Student: A phenylalanine sits beside a proline in a loop of this target, a gamma-glutamylcyclotransferase family protein from Halorhodospira. What does the site around it want from a 71-residue minibinder?

The target: MGKGSGKTLVFVYGTLKRGHPNHHVLAQADSSFLMAWATSAEYEMIDLGPFPAVREGGGTAICGEIYAVGDLAPIDRLEGYPVLYDRRLIETPCGQAWLYVMNDALGEVIPSGEWAYGR

The starting binder: MSEEEKEVEKILEEVLENNRIAERLRPEFPLSDEEVERVAEFLRRKLGKRQPEAVEEVIEDIRKTRYFYPN

Here is the predicted structure of the unmutated complex.
């Protein structure tokens, strides 16, 4: 009897967030919202213009949302994984969750760690 | 074409398909002219050395659709 076999957690901080351009992709992933949460201050958030990226290393906590998903594939496709973004497991209050990263991202730093589409 | 180059091309095509769907579902988020050019610069830096033709095709599509929202 399997339990948790269809449960994968993802932490989203960009266009997948509620009220953002790609939130509908979470419905394609059979998702359930778990909580809003911020990481420990060990990252850096980069403004790429219409979307953000996170670099590992630095002193910024990343603000986002944790979802349980039944199928990670629609999210991997959106992220262009592994060509555009890579991903890492991080510890969260809900368990291990995927965080998408782009360690070679170049752009303005967002020191608050909170990205919002809207200019 | 190398396996890496085929993978890049496939990933870009999948991202574009998702963006066209998003544009139809939520047309309220079109990229500005400036945002399109920032995306073009990003794609050229990220992938332009390995797949310059595929990258330029993607950029041309984004100029028309005004959508490119990974992550």
């Amino acid at each position: 009897m399997g339990k948790g076999s269809g449960k994968t957690l993802v932490f989203v901080y960009g266009t997948l967030k509620r009220g953002h351009p790609n939130h509908h992709v979470l419905a394609q992933a059979d998702s359930s919202f778990l909580m809003a949460w911020a990481t420990s201050a060990e990252y850096e958030m980069i403004d790429l213009g219409p979307f953000p990226a996170v670099r590992e290393g630095g002193g910024t906590a990343i603000c986002g949302e944790i979802y349980a998903v039944g199928d990670l594939a629609p999210i991997d496709r959106l992220e262009g994984y592994p060509v555009l973004y890579d991903r890492r497991l991080i510890e969260t209050p809900c368990g291990q969750a995927w965080l998408y990263v782009m360690n070679d991202a170049l752009g303005e730093v967002i020191p608050s760690g909170e990205w919002a589409y809207g200019r | 074409m190398s396996e890496e180059e085929k993978e890049v091309e496939k990933i870009l095509e999948e991202v574009l398909e998702n963006n066209r769907i998003a544009e139809r579902l939520r047309p309220e988020f079109p990229l500005s002219d400036e945002e399109v050019e920032r995306v073009a610069e990003f794609l050229r830096r990220k992938l332009g050395k390995r797949q310059p033709e595929a990258v330029e095709e993607v950029i041309e599509d984004i100029r028309k659709t005004r959508y490119f929202y990974p992550n």

Tutor: Every structure and outcome here is computed, with nothing measured in a lab. That phenylalanine is target F51. Each trial swaps binder residues in the baseline, the best design so far, and the residues they touch are the target's.

Student: Binder V8 touches V83, L47 touches V83 and L84, K46 meets L84 and salt-bridges D104, and Y69 hydrogen-bonds Y117. Is V8Y, K46I, L47N, Y69F an upgrade or a downgrade?

Tutor: A large predicted downgrade. The binder has no reliable placement. Losing the lysine's charge or the tyrosine's hydroxyl might matter, but no swap can be singled out.

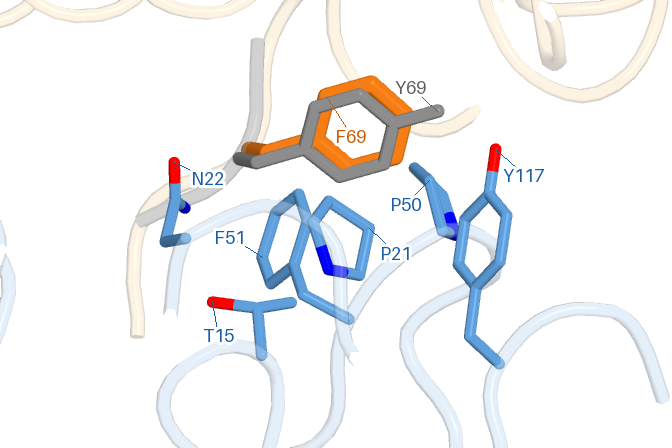
Y69F, with the old side chain gray, the new one orange, and target T15, P21, N22, P50, F51 and Y117 blue. These views use one predicted model apiece and draw its polar contacts as dashes; the description keeps to bonds found in a majority of the models.

Student: Loop residue F29 rests on target P21 and Y117. F29G: good idea or bad?

Tutor: Bad; predicted binding drops sharply. Glycine only grazes Y117, though binder R26 gains a hydrogen bond to H20's backbone. The ring probably supplies packing that glycine cannot.

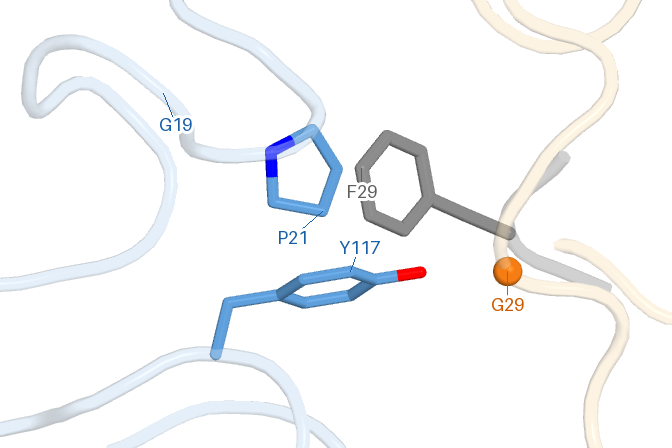
F29G beside target G19, P21 and Y117.

Student: E14, in helix 1, touches R77. In helix 2, E35 grazes P50, V39 rests on it, and K46 holds L84 and D104. Is E14D, E35L, V39Y, K46H a stronger binder?

Tutor: No, it is predicted to be much weaker. D14 keeps R77, L35 meets G49 and P50, and Y39 reaches F51. H46 touches L84 but loses the salt bridge and a hydrogen bond, one possible cause among several.

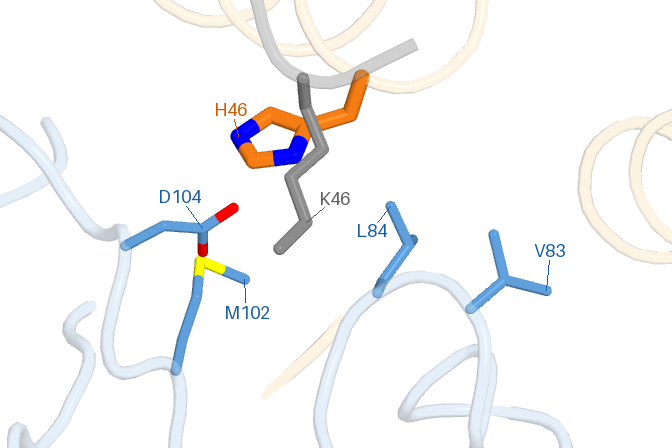
K46H beside target V83, L84, M102 and D104.

Student: Loop residue L31 lies against target P50. Evaluate L31F: better, worse or equivalent?

Tutor: A worse binder, as modelled. The ring still touches P50, and binder P70 gains L84, so the contacts don't explain it.

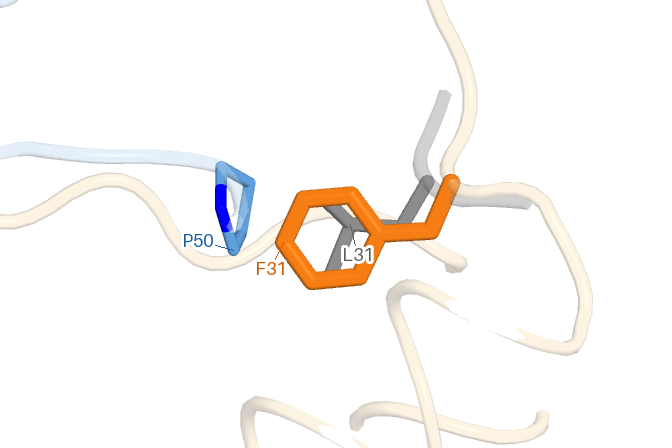
L31F beside target P50.

Student: P70, in the binder's tail, touches F51 and Y85. Does P70L tighten or loosen the modelled complex?

Tutor: It tightens the modelled complex and joins the baseline. Leucine keeps both rings, adds L84, and hydrogen-bonds T15 through its backbone. Longer hydrophobic reach and a backbone freed from proline's ring may both help.

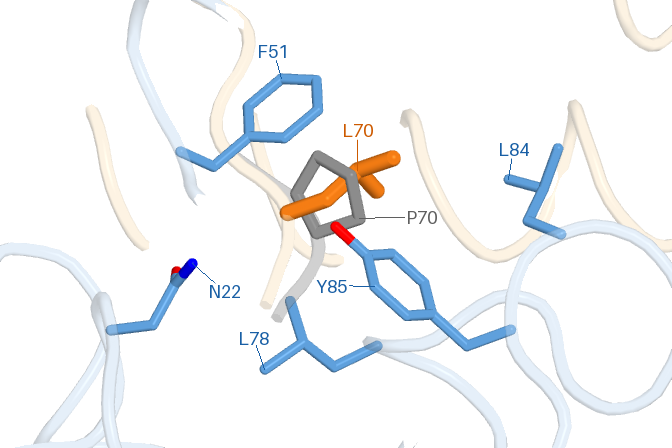
P70L beside target F51, L84 and Y85.

Student: E35 only brushes target P50. With E35I, is binding tightened or loosened?

Tutor: Loosened, by the prediction. Isoleucine settles against G49 and P50 while binder R38 loses G49, so it may crowd its neighbour.

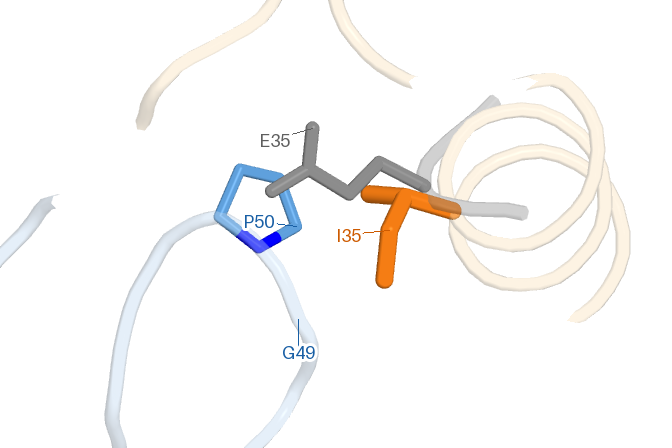
E35I beside target G49 and P50.

Student: In helix 1, E7 touches V83 and I21 grazes H24 and Q28. Y69 nestles among T15, P21, P50 and Y117, and L70 among F51, L84 and Y85. Is E7Y, I21V, Y69N, L70F an upgrade or a downgrade?

Tutor: A large computed downgrade. Y7 adds Y81 and P82, V21 has no lasting contact, N69 turns to N22 and L78, and F70 loses Y85. Vacating the tyrosine's niche may hurt, but that isn't isolated.

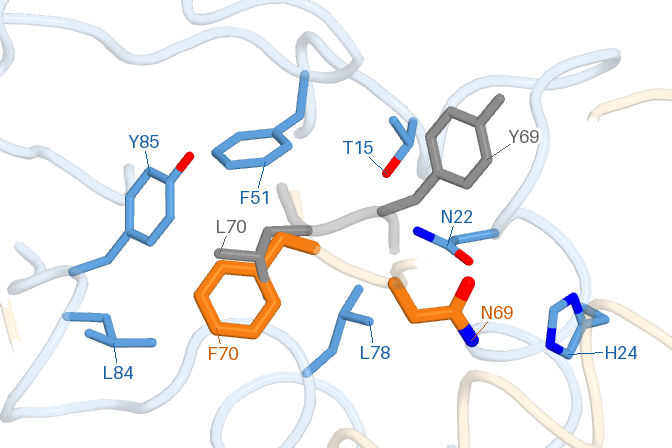
L70F and Y69N beside target T15, N22, F51, L78, L84 and Y85.

Student: The terminal N71 hydrogen-bonds target Y13, T15, P52 and E79, and touches Y85. N71W: good idea or bad?

Tutor: Bad; expected binding falls steeply. Tryptophan reaches V12, L16 and Y100, but only the E79 hydrogen bond survives, and helix 1 loses contacts. Its bulk may unseat the binder.

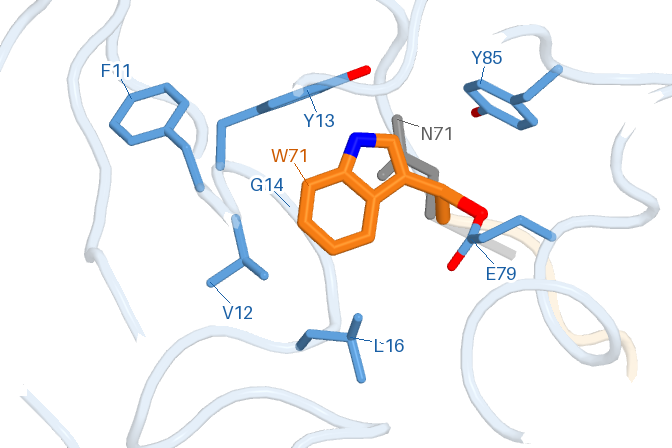
N71W beside target V12, Y13, L16, E79 and Y85.

Student: L25, in helix 1, touches H24, and E35 brushes P50. F42, in helix 2, covers L48, F51, L84 and M102, while L70 meets F51, L84 and Y85. Is L25K, E35D, F42W, L70F a stronger binder?

Tutor: No, far weaker in the prediction. K25 leaves H24, D35 touches P50, W42 keeps its partners, and F70 loses L84 and Y85. Both variants with L70F fare badly, which casts suspicion on it without proof.

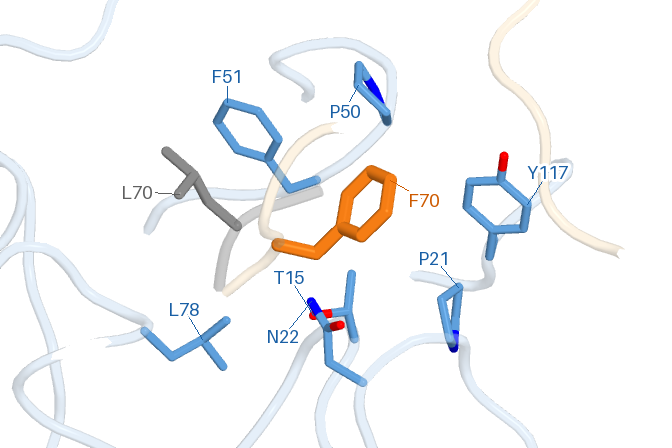
L70F beside target T15, P50, F51 and L78.

Student: N71 still hydrogen-bonds target Y13, T15, P52 and E79. Evaluate N71Y: better, worse or equivalent?

Tutor: Worse, as computed. Tyrosine hydrogen-bonds F11's backbone and reaches V12, L16, I75 and Y100, but loses the Y13 and P52 bonds. Binder I11 and E14 shed contacts too, so a ring here probably strains the fit elsewhere.

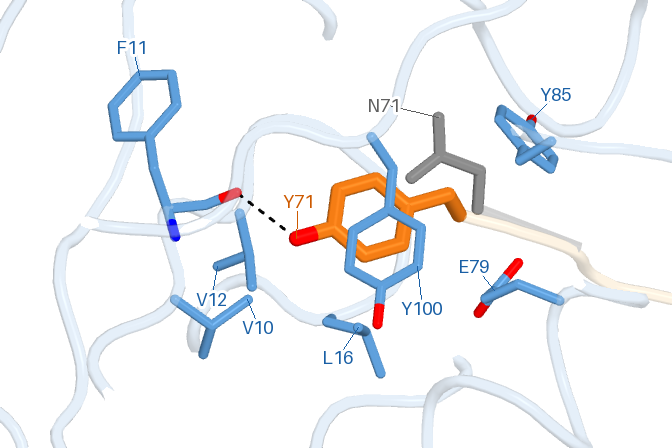
N71Y beside target F11, V12, L16, E79, Y85 and Y100.

Student: E14 leans on target R77. Does E14D tighten or loosen the complex?

Tutor: It tightens the modelled complex and joins P70L in the baseline. Aspartate still touches R77. Binder I21 gains H24, R38 gains L48 and E35 salt-bridges R119, while Y69 loses its Y117 hydrogen bond and L70 loses L84. The shorter acid perhaps lets the helices reseat. This swap also appears in an earlier losing combination, which shows how little a group says about each member.

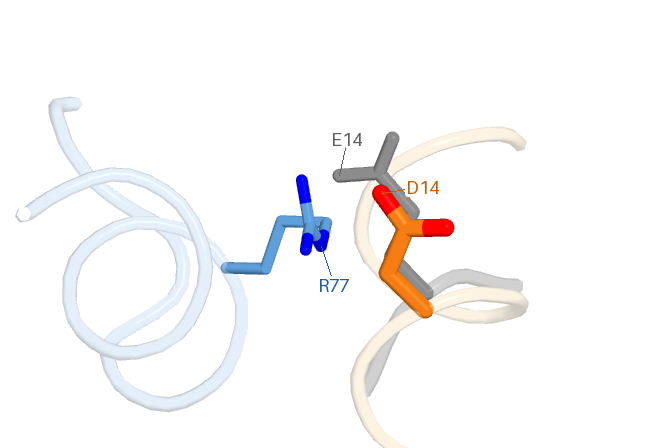
E14D beside target R77.

Student: E35 now pairs with target R119. With E35Q, is binding tightened or loosened?

Tutor: Seemingly neither, in the prediction, so the baseline stays. Neutral glutamine gives up the salt bridge and skims G49 and P50, while binder L70 regains L84. The bridge may be worth little, or its loss may be offset.

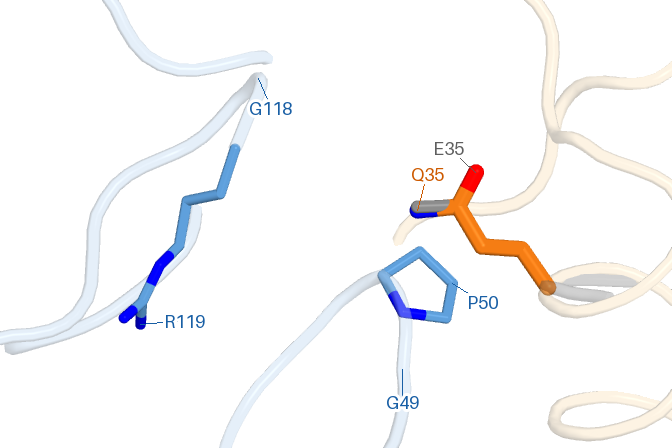
E35Q beside target G49, P50, G118 and R119.

Student: On this baseline, N71 hydrogen-bonds target Y13, T15 and E79. Is N71W here an upgrade or a downgrade?

Tutor: Again a large predicted downgrade. Tryptophan spreads across V10, F11, V12, L16, I75 and Y100, but the Y13 hydrogen bond goes, as does binder L70's backbone bond to N22. Extra packing apparently cannot repay a disturbed tail.

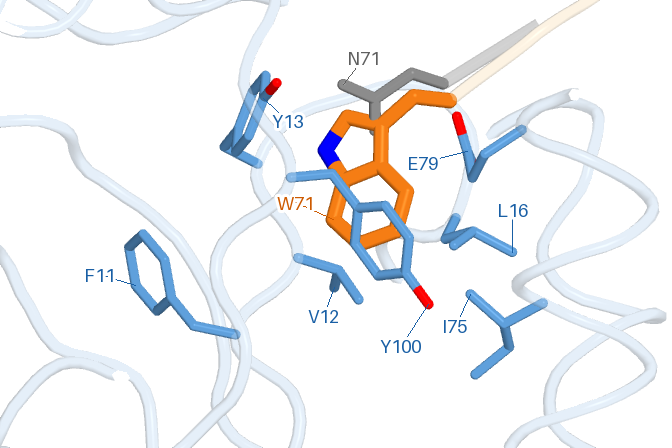
N71W beside target F11, V12, Y13, L16, I75, E79 and Y100.

Student: K46 lies along target L84 and M102 and salt-bridges D104. K46L: good idea or bad?

Tutor: Bad; predicted binding drops. Leucine keeps both hydrophobic partners but cannot pair with D104, suggesting that the charge matters.

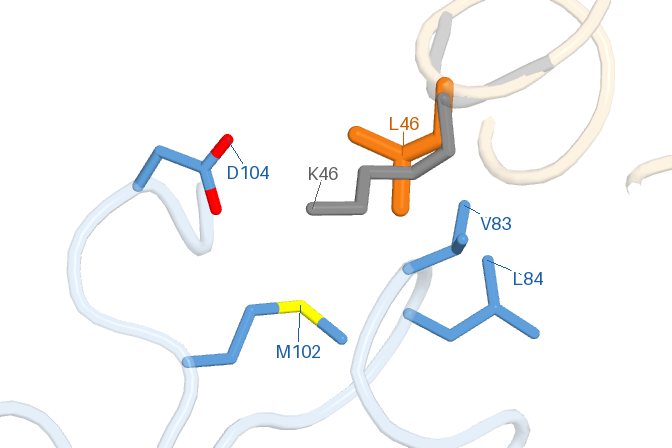
K46L beside target V83, L84, M102 and D104.

Student: Starting from that same lysine against L84, M102 and D104, is K46W a stronger binder?

Tutor: No, it is modelled as weaker. Tryptophan touches M102 and D104 but loses L84 and the salt bridge. Lysine probably suits this spot by combining a greasy stem with a positive tip.

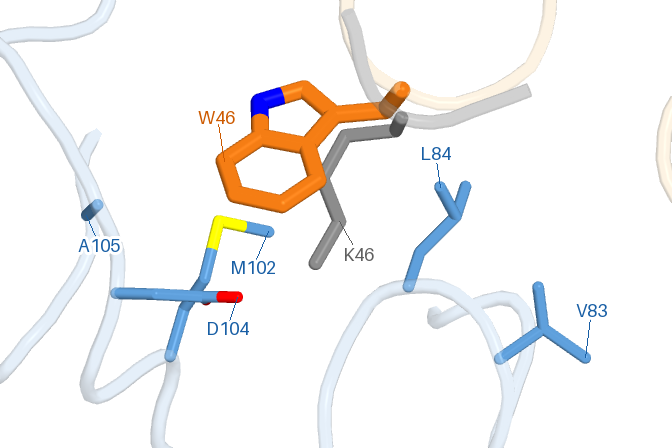
K46W beside target L84, M102, D104 and A105.

Student: E7 touches V83, and loop residue R26 meets G19 and P21. Y69 lies among T15, P21, P50 and Y117, and N71 holds Y13, T15, E79 and Y85. Evaluate E7K, R26N, Y69H, N71G: better, worse or equivalent?

Tutor: A better predicted binder, and all four enter the baseline. K7 has no lasting contact, and N26 hydrogen-bonds P21's backbone. H69 keeps a ring against P21, P50 and Y117 and adds a hydrogen bond to P50's backbone. G71 gives up Y13 and Y85 but keeps backbone bonds to T15 and E79. Smaller residues may seat the tail more easily, though no single swap earns the credit.

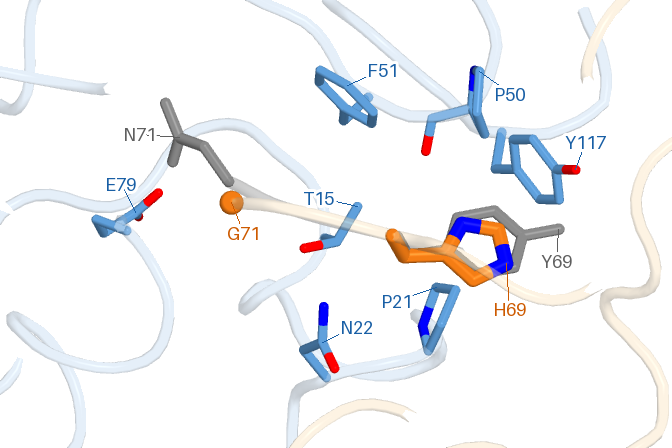
N71G and Y69H beside target T15, P21, N22, P50, E79 and Y117.

Student: Which design is best overall?

Tutor: That one, carrying E7K, E14D, R26N, Y69H, P70L and N71G. It is predicted to bind far better than the start, with a confidently modelled interface.

Its sequence: MSEEEKKVEKILEDVLENNRIAERLNPEFPLSDEEVERVAEFLRRKLGKRQPEAVEEVIEDIRKTRYFHLG

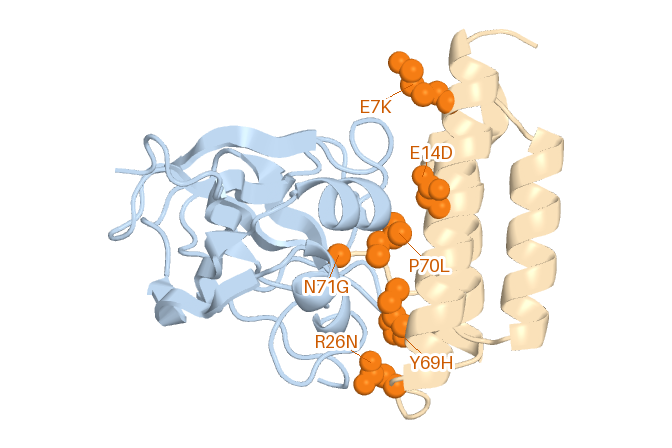
The final complex, target pale blue and binder pale orange, with side chains that differ from the start as orange spheres.

Student: So what does this target want?

Tutor: The predictions favor a binder tail whose backbone hydrogen-bonds target T15, N22 and E79. That goes with leucine at 70 against F51, L84 and Y85, probably a polar ring at 69 between P21 and P50, and a small residue at 71.

Elsewhere on the binder, they favor an aromatic at 29 against P21 and Y117, leucine at 31 on P50, the short aspartate at 14 beside R77, and lysine at 46 spanning L84 and D104. Binder F42 covers the hydrophobic patch around target F51, though no trial tests it alone.

They argue against large rings at 71, glycine at 29, phenylalanine at 31, isoleucine at 35 and uncharged hydrophobes at 46, even where such swaps add contacts.